The binder covers a largely hydrophobic surface on the ATP-binding protein of an ABC transporter from Bacilli. Several strands form the floor of this site, helices border it with a proline, a leucine and a glutamate, and a loop presents a phenylalanine.

Target sequence: MDIPLFPEQPGQVSNGARWHARLAILLSAPLNWLPPSMIEKILSRLTRSYPSASKEQVQVIRDAVCTVSKRCRSQEGCLRRSLAVVVATWLKRRSVSWCTGYALEPFRAHAWVELNGVPVGEPDEISLYSKVISVPNFGEEIAEKYGE

Starting minibinder, 72 residues: DYLKHLKALIAAAKRDEGDGGFKGPEVTEDNAKELVKDLYDYIKKKYKKKKKASWNFAALKIILQKLLEKAQ

On the binder's first helix, H5, A8 and L9 gather around target Y102, while R15 forms a salt bridge with target E105. The third helix lays A59, L60 and I63 across the strands, then places K66 against target E40 and E69 against target S37. Every structure here, and every rise or fall in binding, comes from computation and has not been checked by experiment. Each design is built from, and compared with, the best one so far, called the reference.

What happens when the starting binder receives A8E, L60M, I62V and Q65L?

Result: Predicted affinity increases. Binder E8 hydrogen-bonds to target Y102, which alanine could only rest against, and M60 adds target R108 to its contacts with F107 and A109. V62 keeps target L79 and gains P36, where L65 now offers a nonpolar side chain suited to the proline ring. Any of these may contribute, and all four enter the new reference.

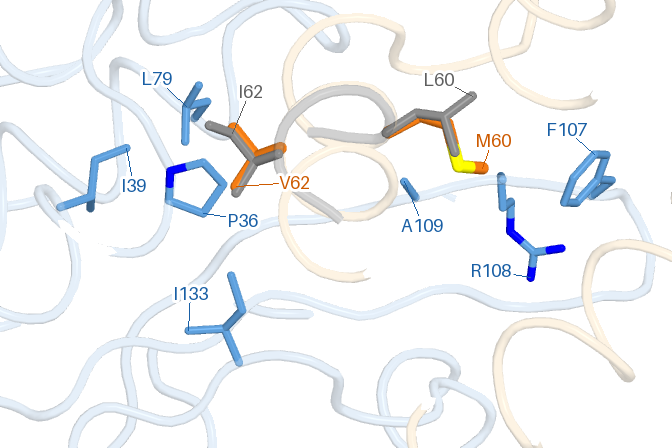
I62V and L60M near target P36, L79, F107 and R108, with old side chains gray, new ones orange and target residues blue. Throughout, dashed lines are the polar contacts of just the one model drawn; the description keeps to bonds found in a majority of the models.

How does this reference respond to L9I, V62F, I63V and K66A?

Result: Computed binding is about the same, so the reference stays. Binder F62 reaches additional target residues, I39, W98 and T100, and I9 adds target L104. Meanwhile V63 trades target T100 and V132 for Y102 and A109, and A66 gives up the salt bridge to target E40. The gains and losses may cancel.

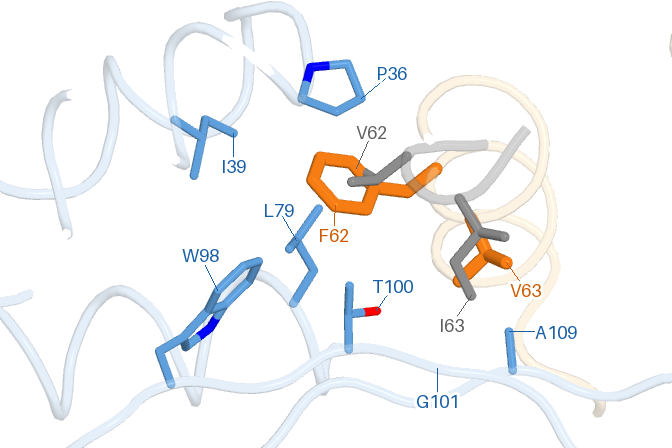
V62F and I63V among target P36, I39, W98, T100 and A109.

What do D16E, W55F, M60L and L65Q do together?

Result: They are predicted to weaken binding and are dropped. In the reference, binder W55 lies against target F107; the smaller F55 meets R108 instead. L60 only grazes target A109, E16 only grazes F107, and Q65 remains on P36. Thinner coverage of the target's phenylalanine is a plausible cause.

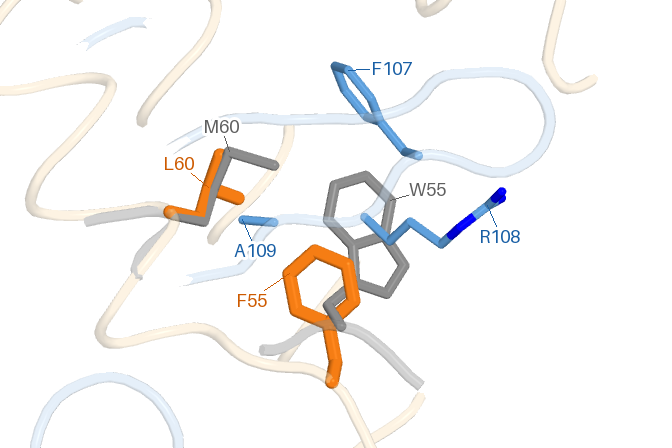
M60L and W55F beside target F107, R108 and A109.

Which way does binding move with H5F, R15H, W55N and K66L?

Result: Computed binding goes down sharply. Binder F5 still touches target Y102 but cannot make histidine's hydrogen bonds to that residue and the K131 backbone. The salt bridges to target E105 and E40 both disappear, and N55 leaves target F107. With so much removed at once, no single loss can take the blame.

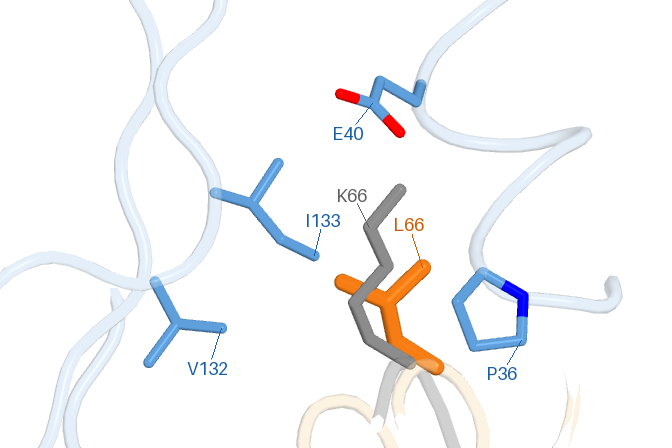
K66L next to target P36, E40, V132 and I133.

Suppose three side chains grow, through L9W, A59L and V62L?

Result: Predicted affinity decreases greatly. Binder W9 keeps the same partners, while L59 adds target L79, T100 and A111. However, L62 and binder A58 both lose target L79. One reading is that leucine at 59 takes up room the helix needs to lie close, so its extra contacts come at its neighbours' expense.

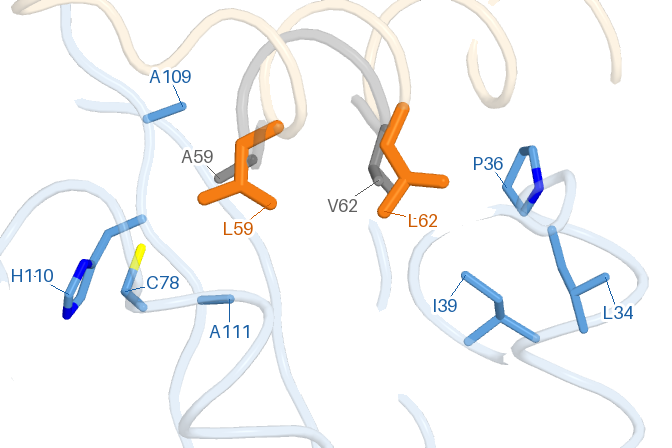
A59L and V62L with target P36, I39, A109, H110 and A111.

What about W55D, N56V and A58I, where the binder's loop enters its third helix?

Result: This set is expected to reduce affinity. Binder D55 leaves target F107 for salt bridges with target R71 and R80 and hydrogen bonds to the nearby backbone. I58 stays on target L79, but V56 loses the hydrogen bond to the target Q75 backbone, and A59 comes off target A109 and H110. The new polar contacts, which must displace water, apparently fail to repay the lost packing.

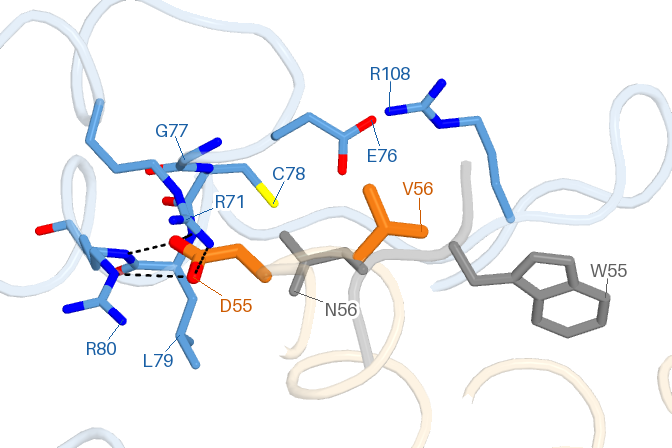
W55D and N56V near target R71, E76, R80 and R108, with the old binder superimposed on the new pose.

How do K46Q, W55Y and M60L fare?

Result: Predicted affinity is essentially unchanged, and none is kept. Binder position 46 has no lasting contact in either form. Y55 only brushes the target, while L60 loses target R108 but holds F107 and A109. Leucine thus seems an adequate substitute for methionine in this setting.

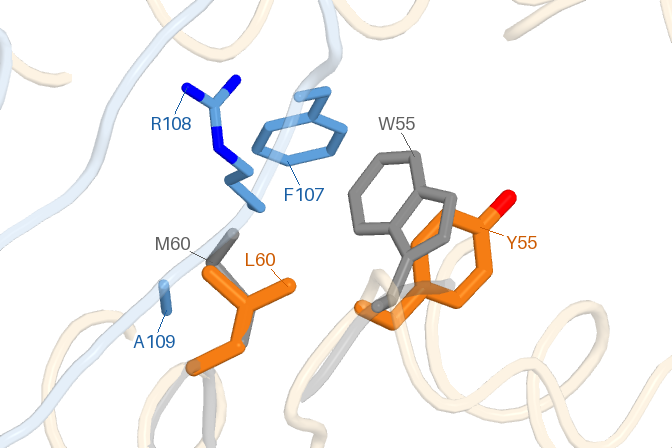
M60L and W55Y alongside target F107, R108 and A109.

What follows from L9F, V62R, K66R and E69D?

Result: The mutations are predicted to weaken binding severely. The binder cannot be placed reliably, so its new contacts are unknown. The old ones suggest two hazards: arginine brings a charge to where V62 meets nonpolar target P36 and L79, and aspartate may be too short for E69's hydrogen bonds to target S37.

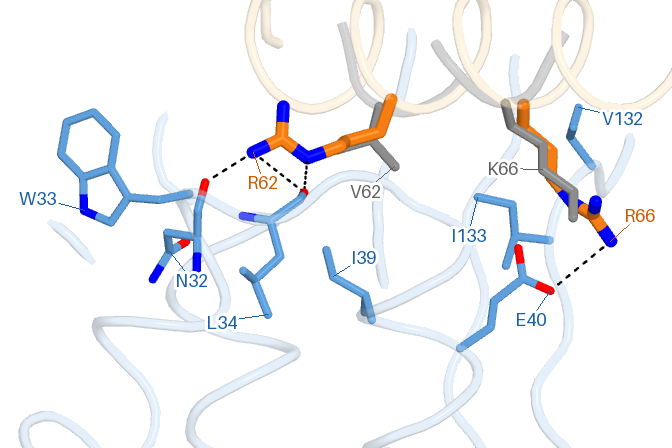
V62R and K66R with target W33, I39, E40 and I133.

Where do E8I, K66W and E69L, all replacing charged residues, take the design?

Result: Computed binding goes down. Each new side chain still touches the target, but the hydrogen bonds to target Y102 and S37 and the salt bridge to E40 are gone. Binder R15 also loses its pairing with target E105. Hydrophobic bulk appears a poor exchange where the target offers polar partners.

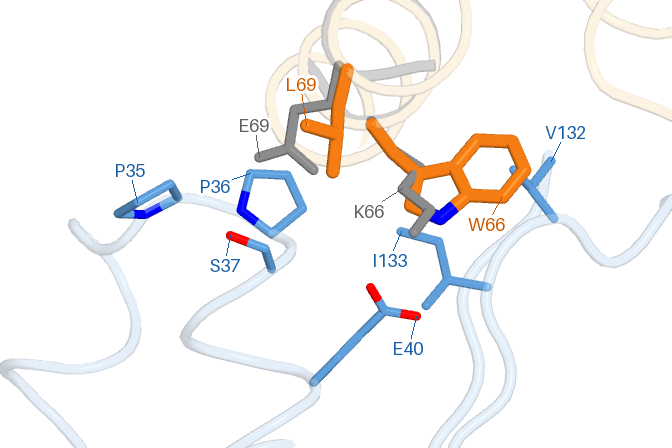
K66W and E69L by target P36, S37, E40 and V132.

What is the effect of A13V, I43V, W55R and A58P?

Result: Computed binding holds roughly steady, leaving the reference as it is. Binder R55 gives up target F107 and hardly reaches R71. In possible compensation, V13 now touches F107, and binder R15 and D16 gain hydrogen bonds to the target backbone. V43 and P58 retain target F107 and L79, respectively.

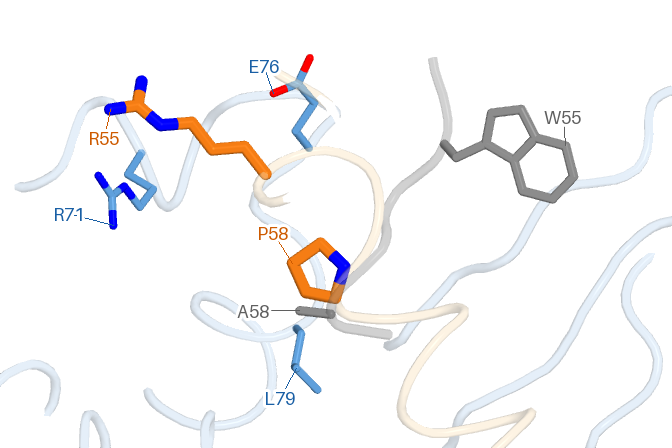
W55R and A58P near target R71, E76 and L79, with the old binder overlaid on the new pose.

And if I43V comes with A58Y and M60L?

Result: The combination is expected to enhance affinity, and it becomes the reference. Binder Y58 offers target L79 a broad ring in place of a methyl group. In the adjoining loop, W55 gains a backbone-to-backbone hydrogen bond with target A109, and N56 moves from target Q75 to A109. V43 loses target F107 and L60 loses R108. Since those two mutations also appear in neutral designs, tyrosine is the likeliest contributor, though it is not tested alone.

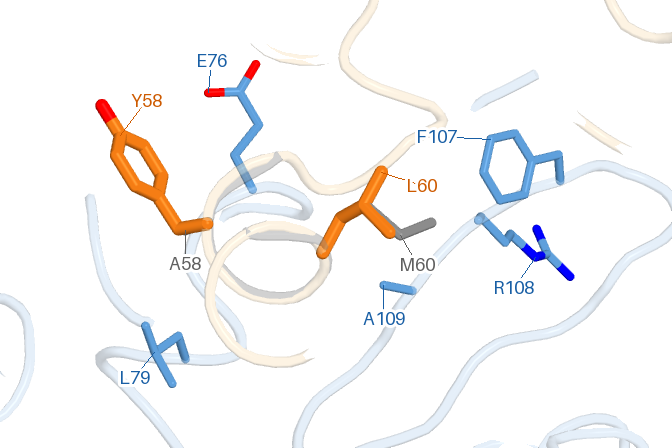
M60L and A58Y with target E76, L79, F107 and A109.

What do the loop mutations F22Y, K52L and S54L bring?

Result: Predicted affinity decreases. Binder positions 22 and 52 make no stable contact before or after, and L54 settles against target F107, which serine only skims. The contacts do not explain this decline.

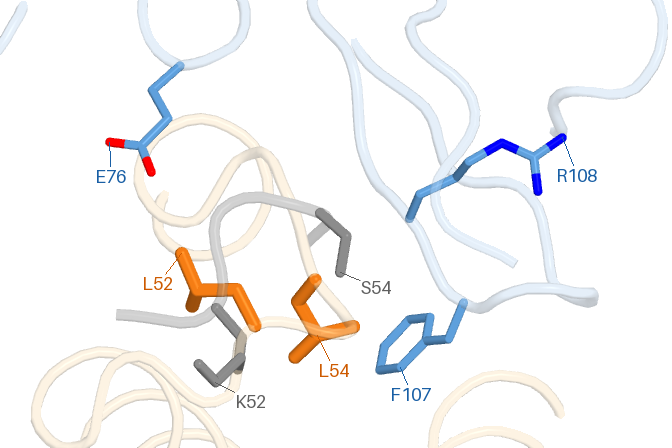
S54L and K52L shown with target E76, F107 and R108.

How does the binder take R15V, I63W, K66N and E69W?

Result: Computed binding goes down steeply, and no dependable model of the complex emerges. In the reference, binder I63 fits against target T100, G101 and V132, where tryptophan may be too large. The other mutations remove the side chains that pair with target E105, E40 and S37.

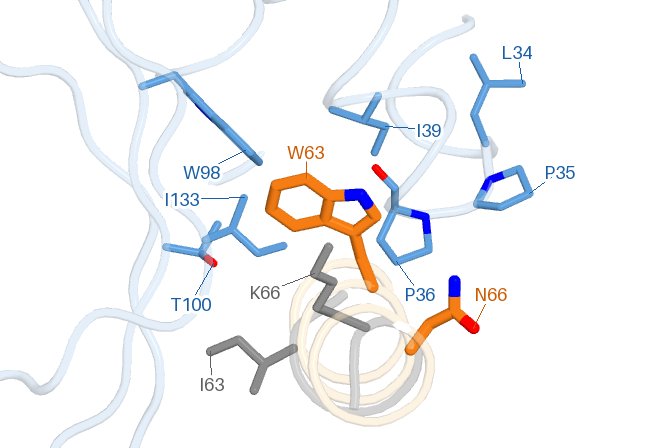
I63W and K66N near target P36, I39, T100 and I133, with the variant superimposed on the reference pose.

What if E8A and Y58A restore two starting alanines?

Result: The pair is predicted to weaken binding, so E8 and Y58 stay. Binder A8 loses the hydrogen bond to target Y102 and the contact with L104. A58 still touches target L79, but W55 loses its backbone bond to target A109, and N56 returns to target Q75. At least one of the two larger residues evidently helps.

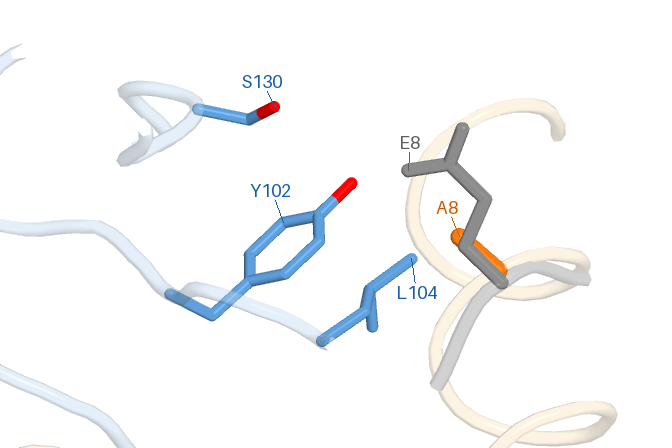
E8A beside target Y102, L104 and S130.

What comes of D1S and D16E?

Result: Computed binding goes up, and both mutations join the reference. Binder position 1 has no persistent contact either way, and position 16 rests on target F107 as either aspartate or glutamate. The longer side chain may fit more comfortably, but the contacts reveal no clear cause.

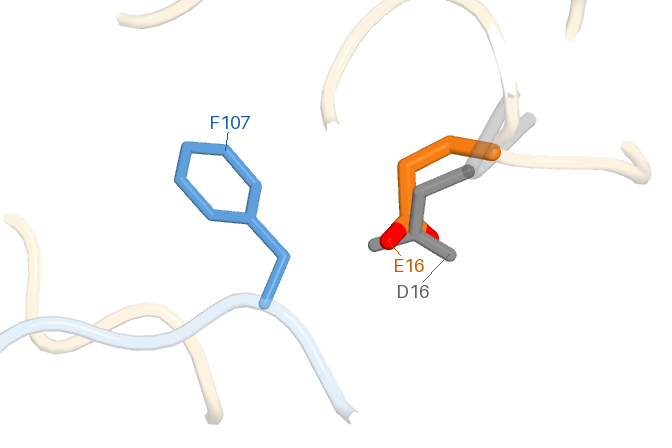
D16E next to target F107.

How do A13V, R15N, L60F and E69W compare with that reference?

Result: They are expected to reduce affinity and are discarded. Binder V13 and N15 make no steady contact, and F60 keeps leucine's partners, target F107 and A109. The clearest loss is at W69, which gives up target P36 and the hydrogen bonds to S37, making it a reasonable suspect.

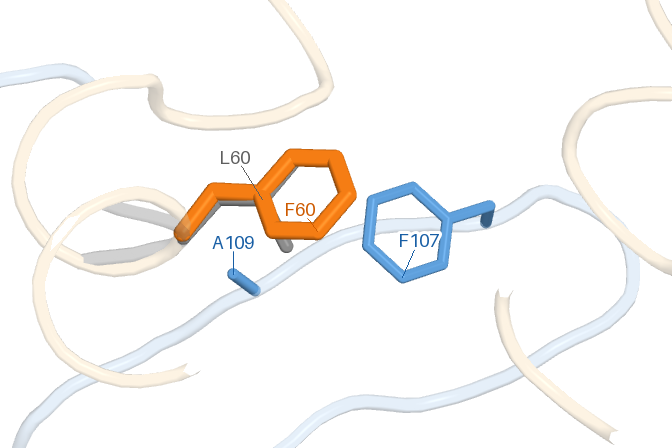
L60F against target F107 and A109.

What happens when E16L removes one negative charge and L60D introduces another?

Result: Predicted affinity decreases substantially. Binder D60 still lies against target F107 and A109, probably paying heavily to bury a charge among nonpolar groups. Binder L16, A12 and W55 all lose F107, and W55's backbone bond to A109 breaks. New contacts from binder F57 to target N32 and W33 do not make up the difference.

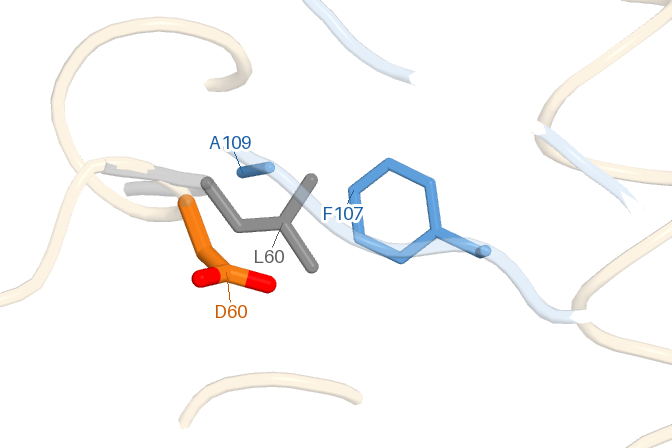
L60D alongside target F107 and A109.

The best design overall is therefore the reference formed by adding D1S and D16E. It carries D1S, A8E, D16E, I43V, A58Y, I62V and Q65L, with position 60 back at leucine. Its interface is modelled with confidence, and its predicted binding is far stronger than that of the starting binder.

Final sequence: SYLKHLKELIAAAKREEGDGGFKGPEVTEDNAKELVKDLYDYVKKKYKKKKKASWNFYALKVILLKLLEKAQ

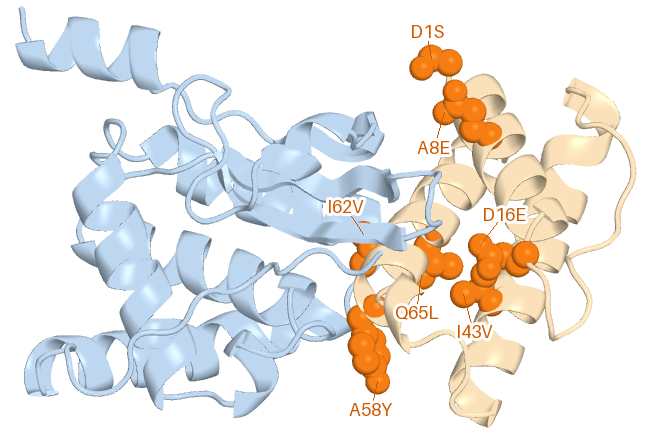
The whole final complex, with the target pale blue, the binder pale orange and side chains that differ from the start as orange spheres.

So what does this target want from a binder? Because the mutations come in groups, the preferences at single positions are inferences. Around target Y102, the predictions favor hydrogen-bonding side chains, binder H5 and E8, beside an aliphatic residue at 9. Target F107 and A109 suit leucine or methionine at 60, supported by a loop in which W55 covers the phenylalanine and bonds to the strand's backbone.

Along the third helix, they favor tyrosine at 58 against target L79, a small A59 and a moderately sized I63 on the strands, and nonpolar V62 and L65 around target P36. Binder E69 supplies hydrogen bonds to target S37, and every design that replaces it has lower predicted affinity. K66 pairs with target E40, although one design loses that bridge at no net cost.

The predictions argue against charges at binder positions 60 and 62, extra bulk at 59 and 63, and trading several of the polar residues at the rim for hydrophobic ones. Additional contacts alone are a poor guide, so each side chain is best matched to the space and polarity of the surface it faces.